Client: The target is the replisome organizer: MVTENRRYYWLQLKDDFFNSKEMKLMRKLPGGEEITIIYLKMMLASLAEQGKLYFEGLAEDLAEELSLLIDEDPEAIRLTLMFLTKKKLLTTSDNYQFNLEQVPEMVGSETASTRRSRKHRENQKVLQCNTDATKGNGDIDIDIDIDIDKEKKVQSDVYDEIIKYLNDKTGSHFKPTSKSTQRLINGRLSENYSIDDFKHVIDVKSLEWKNDSKMSKYLTPDTLFNATKFEKYLNQKMPSSASTQQQDERLGF

The starting minibinder is: SEKQRRFLEALERLNRILEEYRRFKEEHPDGDDEADEERYYAEQEEARRDLAEAWAENPPGPDQPVEVEVEPEEGSVKLRFEYEEN

Modelled complex:
């Protein structure tokens, strides 16, 4: 009966979050951009405590302690605390526990095992998103450099082929060395999709979107290789006139 | 700063896209054109990526990654505080 004790937390921002009077006033203050960012960082730092922040007494005041926690200027934090307190967005009764009053209705959480199950259903490889083959054990420092070169050579050929195909079809200049792009490609490969599957998705969506003035800018690795949409795009049929020239021998369409 | 401004603009842009999608769905309760849905999805994904990049330039604290998820049906953005397993 081992239960994973780790929890993942999130701050949920509704689309009207910035439309409230308090947020509009905050943004219009001198330094309001900085104050708004500090407020968001404070909320993120408080998620595990349902919006509670603690003045531990290790520094002169809460602003100094928060500056160490969220990496912002203590004077900007002081201004933020004054605004939040005046608007009752931050409250305290003992000058030790401070409550961010909006956070309890904005926070969500899930366990690590629940998160892994949800990510699997969404076709995402999770926390260990590297190529598992690089899991040397204690061969980290030097062997990693050497092994990375060999693995990069093999992996680089795959990324180069897919991204070159995308660039050729769309007139773009995406870099095959982009880590975010590589993670997306690795994710689909680990789901048993092939390089030809990537090329098919590129063919279908470039034909559909390339000459669409609004959609052509979305011919990107992030959009095309996304785990939630990749299979849908892969199963799309080519438009009939284009499919005559674009028939993929692999698929027989 | 310029980084702070880019971050807030990215976040506010994503919120506007989500609001537009919610209103579009309300105007078409029985369904929408698949092409329109794909356009909204693509716009949301681009904005999500831009926001994630902006967060990486201004993280909430040292080595504190933030994962950005979009929930179009809820009209919301989740800023996830990633916590290492164990």
């Amino acid at each position: 009966m081992v239960t994973e004790n780790r929890r993942y937390y999130w701050l949920q921002l509704k689309d009207d979050f910035f439309n409230s009077k308090e947020m509009k006033l905050m943004r219009k203050l001198p330094g309001g951009e900085e104050i708004t960012i500090i407020y968001l960082k404070m909320m993120l730092a408080s998620l595990a405590e349902q919006g509670k922040l603690y003045f531990e007494g290790l520094a002169e005041d809460l602003a100094e302690e928060l500056s160490l926690l969220i990496d912002e200027d203590p004077e900007a934090i002081r201004l933020t605390l004054m605004f939040l307190t005046k608007k009752k967005l931050l409250t305290t009764s003992d000058n030790y526990q401070f409550n961010l009053e909006q956070v309890p209705e904005m926070v969500g959480s899930e366990t690590a095992s629940t998160r892994r199950s949800r990510k699997h259903r969404e076709n995402q490889k999770v926390l260990q998103c590297n190529t598992d083959a690089t899991k040397g054990n204690g061969d980290i420092d030097i062997d990693i450099d050497i092994d990375i070169d060999k693995e990069k050579k093999v992996q680089s050929d795959v990324y180069d082929e897919i991204i070159k195909y995308l660039n050729d079809k769309t007139g773009s200049h995406f870099k095959p060395t982009s880590k975010s792009t590589q993670r997306l490609i690795n994710g689909r490969l680990s789901e048993n999709y092939s390089i030809d599957d990537f090329k098919h998705v590129i063919d279908v969506k470039s034909l559909e979107w390339k000459n669409d003035s609004k959609m052509s800018k979305y011919l990107t690795p992030d959009t095309l290789f996304n785990a939630t949409k990749f299979e849908k795009y892969l199963n799309q049929k080519m438009p009939s006139s284009a499919s005559t020239q674009q028939q993929d021998e692999r698929l027989g369409f | 700063s310029e980084k702070q401004r880019r971050f807030l603009e990215a976040l506010e842009r994503l919120n506007r896209i989500l609001e537009e999608y919610r209103r579009f769905k309300e105007e078409h309760p029985d369904g929408d054109d698949e092409a329109d849905e794909e356009r909204y999805y693509a716009e949301q994904e681009e904005a999500r990526r831009d926001l994630a990049e902006a967060w990486a330039e201004n993280p909430p604290g040292p080595d504190q990654p933030v994962e950005v998820e979009v929930e179009p049906e809820e009209g919301s953005v989740k800023l996830r505080f990633e916590y290492e397993e164990n």

Consultant: Every structure and binding outcome here is computed, not measured.

Client: Round one is N15L. In the binder's first helix, N15 rests against target D15 and F18. What happens?

Consultant: Predicted affinity is higher, and this variant becomes the incumbent. Leucine keeps both contacts, and its nonpolar side chain probably suits the F18 ring better than a polar amide does.

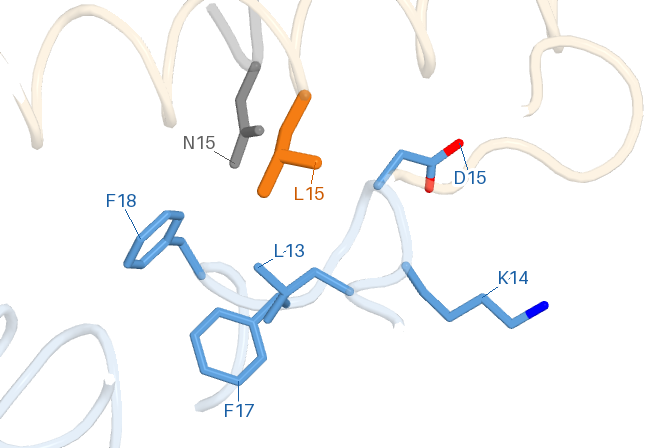
N15L beside target D15 and F18, with the old side chain gray, the new one orange and target residues blue. Here and below, any dashes link polar atoms that lie close in one sampled model; only those that persist from model to model count as bonds in the text.

Client: Next is L15K/E84Q/E85S. L15 touches target D15 and F18, while E84 and E85, at the end of the binder's second strand, graze target N5 and R6.

Consultant: Predicted affinity is far lower, so the incumbent stays. The pose shifts, and K15 hydrogen-bonds to the target D15 backbone but loses F18. Q84 meets target R6, and S85 hydrogen-bonds to target E4. Losing the nonpolar contact is a plausible cause, though the three mutations aren't separated.

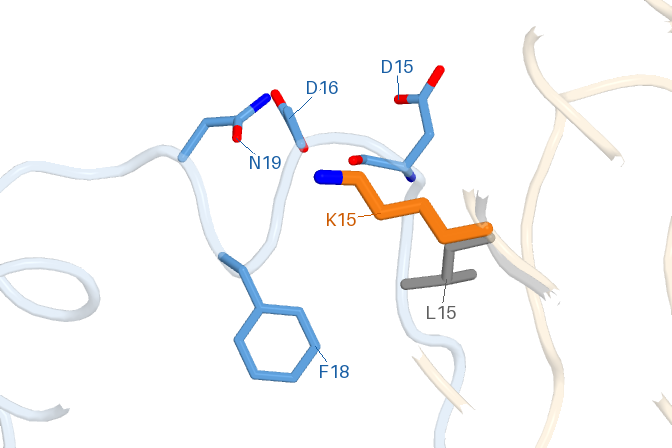
L15K near target D15 and F18, with the old binder overlaid on the new pose.

Client: What about Q4R/N86T? Q4, in the first helix, touches target E34 and I37 and hydrogen-bonds to E72. The binder's terminal N86 brushes target N5.

Consultant: Predicted affinity is about the same, and neither is kept. In a shifted pose, R4 forms salt bridges with target E34 and E72, while T86 has no lasting contact. Repulsion from nearby target K41 may offset the new bridges.

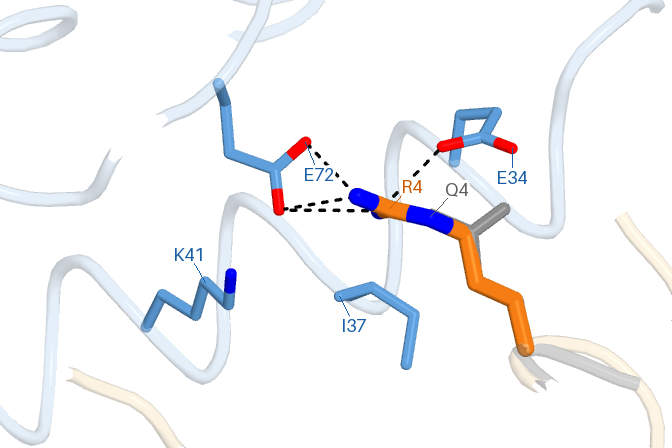
Q4R among target E34, I37, K41 and E72, with the old binder overlaid on the new pose.

Client: Round four is R80I/F81V, in the second strand. R80 touches target W10 and R115 and salt-bridges E110. F81 touches target L44 and pairs with the Y9 backbone.

Consultant: The pair is computed to be favorable and joins the incumbent. I80 lies against target Y8 and W10, while V81 keeps the backbone pairing and rests on target Y9. Both new residues are beta-branched, which suits a strand, and removing arginine may relieve repulsion from target R115. Either mutation could be responsible.

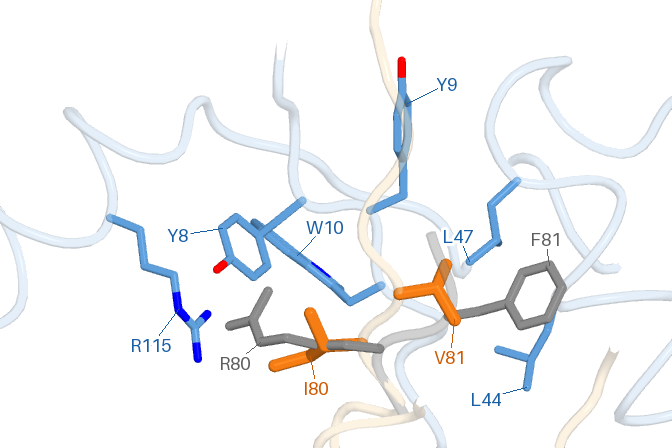
R80I/F81V near target Y8, Y9, W10 and R115, with the old binder overlaid on the new pose.

Client: And R39L, in the second helix? In the starting design, R39 touches target M215.

Consultant: It is computed to be neutral, so R39 stays. Leucine meets target Y218 instead, perhaps trading one modest contact for another.

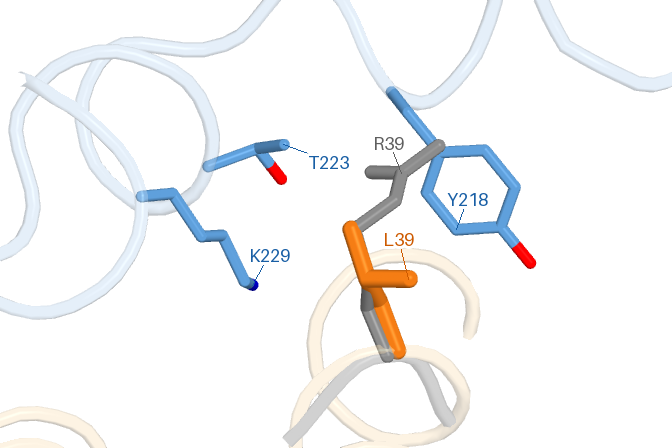
R39L near target Y218, T223 and K229, with the old binder overlaid on the new pose.

Client: How does G75H fare? G75, in the second strand, makes a backbone hydrogen bond with target D15.

Consultant: Predicted affinity hardly moves, and the incumbent stands. Histidine keeps that bond and adds no contact of its own, suggesting that the backbone does the work here.

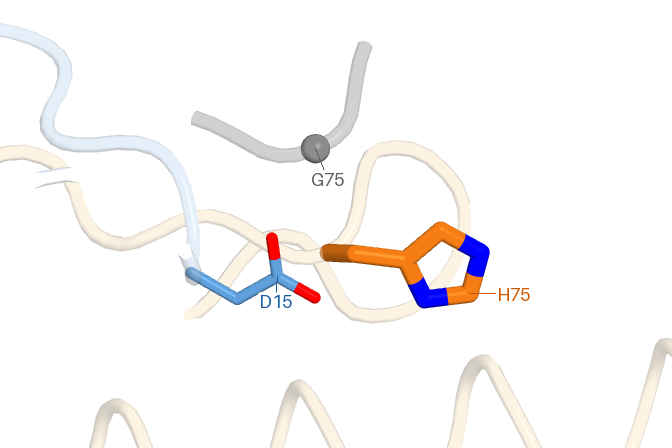
G75H beside target D15.

Client: Round seven is Q4S. The incumbent's Q4 lies against target E34 and I37.

Consultant: This is computed to be neutral and is set aside. The pose shifts, with serine touching target E33 and E34. Since glutamine, arginine and serine fare alike, the position seems tolerant of polar residues of different sizes.

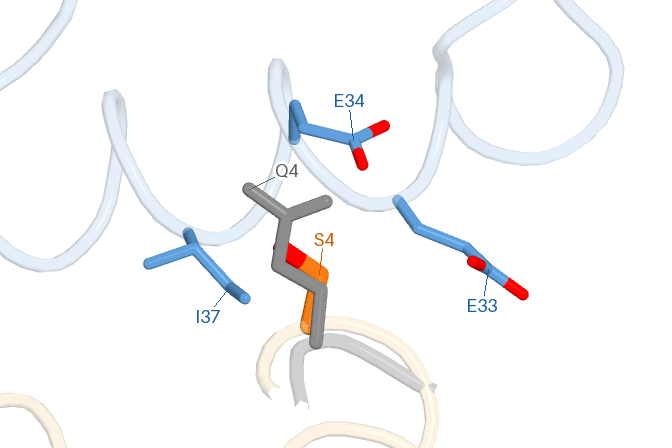
Q4S near target E33, E34 and I37, with the old binder overlaid on the new pose.

Client: What of E67H/L79I? E67, in the first strand, salt-bridges target R115. L79, in the second, pairs with the target L11 backbone and touches L13.

Consultant: Together they are computed to be unfavorable, and both are dropped. H67 loses the salt bridge and only grazes target Y8. I79 keeps leucine's contacts and adds target L44, while binder W55 and P59 lose contact with target K41. The missing charge pair is a likely cause, although this round doesn't isolate it.

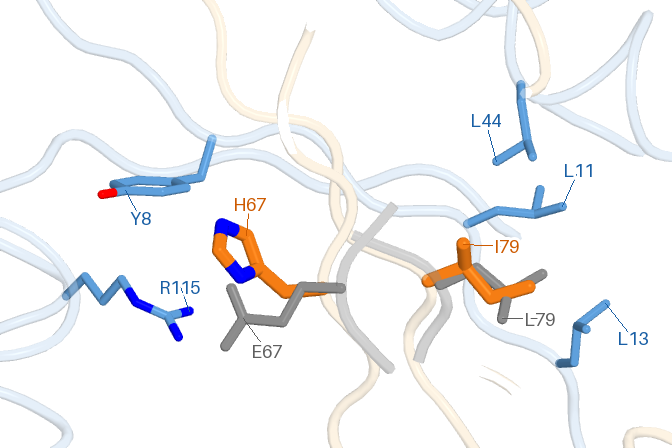
E67H/L79I with target Y8, L11, L13, L44 and R115.

Client: Next comes R13K/E38R/R49H. R13, in the first helix, has no stable target contact. In the second, E38 salt-bridges target K205, touches Y233 and sits near E208, while binder R49 salt-bridges target D222.

Consultant: Predicted affinity is essentially unchanged, so the incumbent remains. None of the new residues holds a target contact. Losing those bridges at no apparent cost suggests that this stretch of the second helix contributes little.

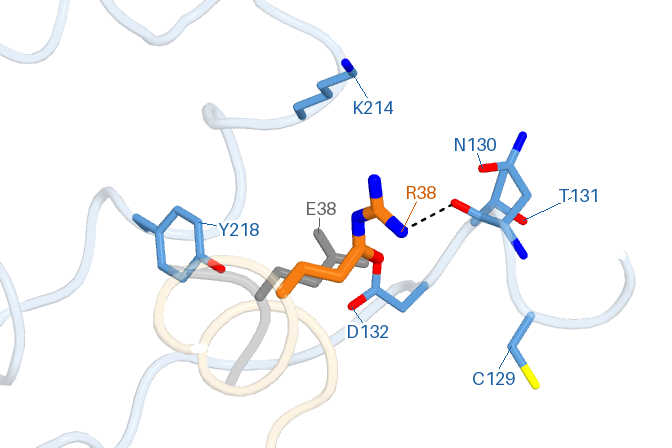
E38R with target D132, K214 and Y218, with the old binder overlaid on the new pose.

Client: Round ten is E43V/L79I/E82P. E43, in the second helix, touches target Y218, and L79 meets target L11 and L13. E82, in the second strand, salt-bridges target R6 and touches Y8.

Consultant: The set is computed to be neutral and isn't carried forward. V43 loses its contact, I79 again adds target L44, and P82 touches target R6 and Y8 without the bridge. Isoleucine thus looks tolerable at 79, which points toward E67H as the trouble in round eight.

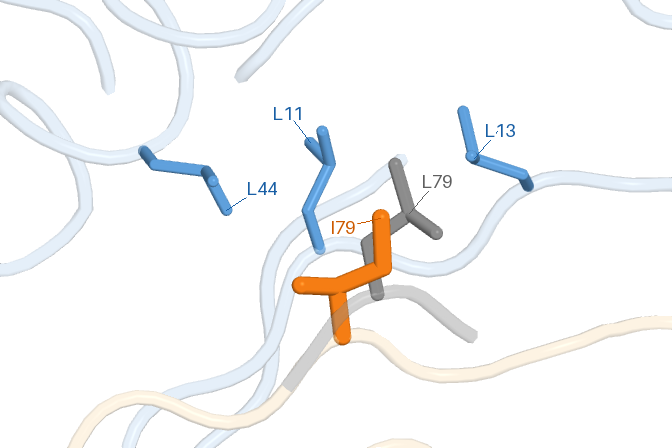
L79I among target L11, L13 and L44.

Client: And G75S/K78R, both in the second strand? G75 pairs with the target D15 backbone, and K78 lies on target W10.

Consultant: There is no real change in predicted affinity, and neither is adopted. Serine adds a hydrogen bond to target D15, which may merely replace one to water. Arginine covers target W10 much as lysine does.

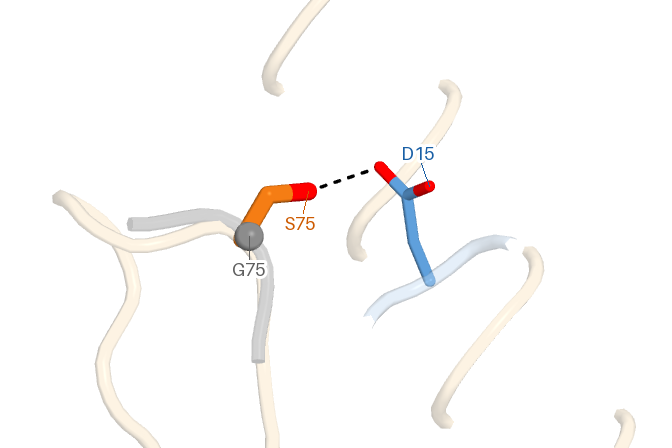
G75S beside target D15, with the old binder overlaid on the new pose.

Client: Round twelve is F7Q/E12D/D36E. In the first helix, F7 touches target I37 and L40, and E12 touches target F18 and salt-bridges R27. Binder D36, in the second helix, has no regular partner.

Consultant: Predicted affinity is higher, and all three enter the incumbent. Q7 retains target I37, D12 retains the bridge to target R27, and E36 stays unengaged. Binder L8 now reaches target F18, and binder W55 reaches target L40. The smaller residues may let their neighbors settle differently, but no single mutation can take the credit.

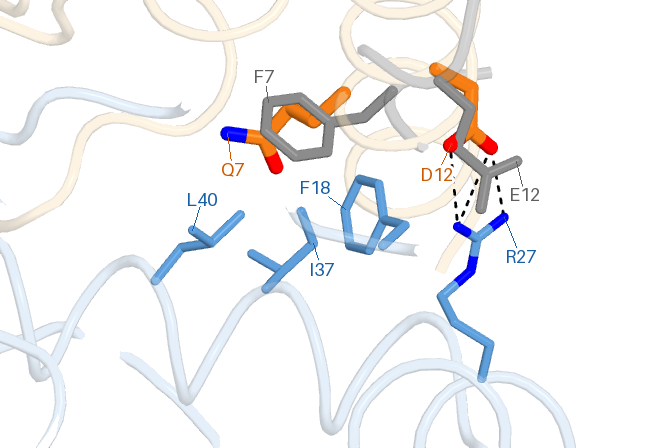
F7Q/E12D with target F18, R27, I37 and L40.

Client: What about E43L/D63S/E84P? Neither E43 nor the loop residue D63 holds a target contact in this incumbent, and E84 sits near the like-charged target E4.

Consultant: Predicted affinity stays level, so the incumbent is unchanged. L43 and S63 remain unengaged, and P84 only skims target N5 and R6. These side chains are probably too peripheral to matter much.

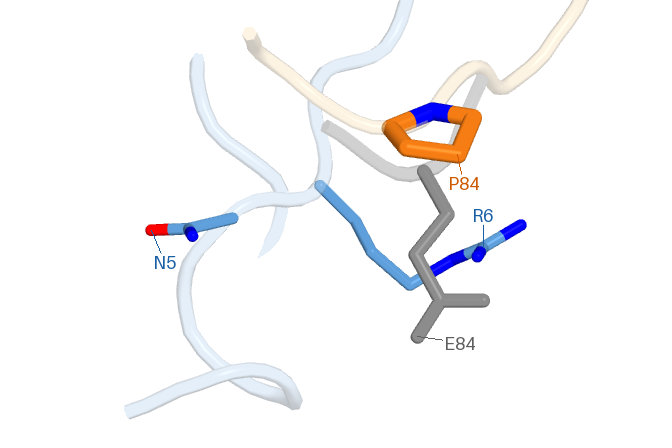
E84P near target N5 and R6.

Client: Then A42F, in the second helix, where alanine currently has no persistent target contact?

Consultant: It is computed to be unfavorable, and alanine stays. Phenylalanine lies against target W209, M215, Y218 and T223, and its backbone hydrogen-bonds to Y218. These seemingly suitable contacts don't explain the result.

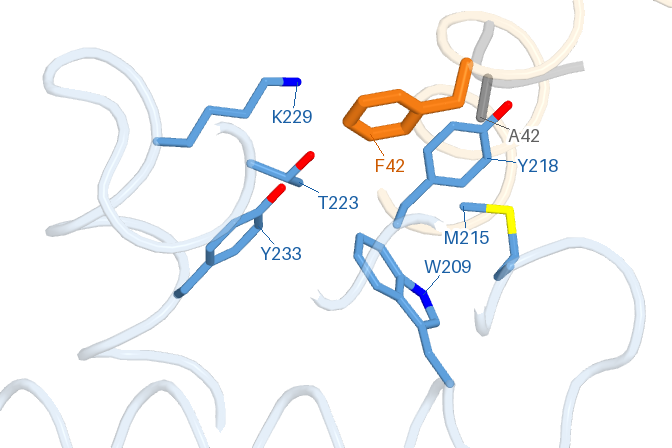
A42F among target W209, M215, Y218 and T223.

Client: Round fifteen is L79K. L79 pairs with the target L11 backbone and now touches both L13 and L44.

Consultant: Predicted affinity is far lower, and leucine is retained. The variant can't be placed reliably, so its contacts are unknown. Lysine would probably bury a charge among nonpolar target residues, a site that accommodates leucine and apparently isoleucine.

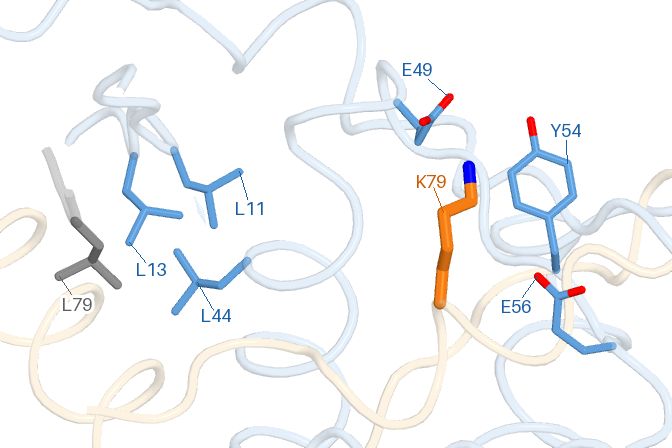
L79K near target L11, L13 and L44, with the variant overlaid on the earlier design's pose.

Client: And E38D? In this incumbent, E38 has no consistent target partner.

Consultant: Predicted affinity is lower, so E38 stays. Aspartate salt-bridges target K205, K229 and K232, touches Y233 and sits near the like-charged E208. That repulsion might count against it, but the contacts offer no clear explanation.

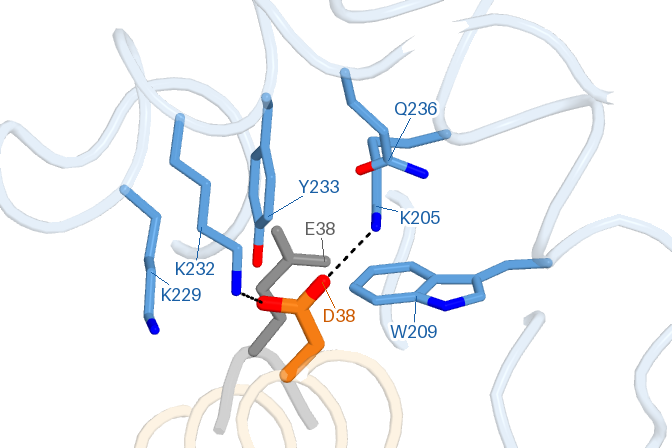
E38D near target K205, K229, K232 and Y233.

Client: Which design ranks best overall?

Consultant: The round twelve incumbent, carrying F7Q/E12D/N15L/D36E/R80I/F81V, whose predicted affinity is far higher than the starting design's. Its interface is modelled with confidence, and its sequence is: SEKQRRQLEALDRLLRILEEYRRFKEEHPDGDDEAEEERYYAEQEEARRDLAEAWAENPPGPDQPVEVEVEPEEGSVKLIVEYEEN

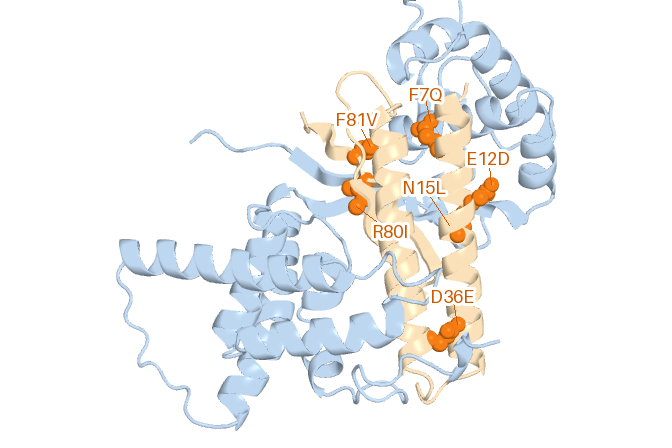
The final complex, with the target pale blue, the binder pale orange and side chains that differ from the start as orange spheres.

Client: So what does this target want from a binder?

Consultant: The predictions favor a strand, binder positions 75 to 83, that pairs its backbone with target residues 7 to 15. They favor an aliphatic residue at 79, against target L13 and L44, and the beta-branched I80 and V81 together along target Y8 to W10.

In the first helix, they favor leucine at 15, joining binder L8 and L11 around target F18. Acidic residues at binder 12 and 67 complement target R27 and R115, though neither is tested alone.

They argue against lysine at 79, and probably against lysine at 15 or losing the acid at 67. Positions 4 and 75 are tolerant. In the second helix, A42F and E38D both add contacts yet lower predicted affinity, so extra contacts there are no reason to keep a mutation.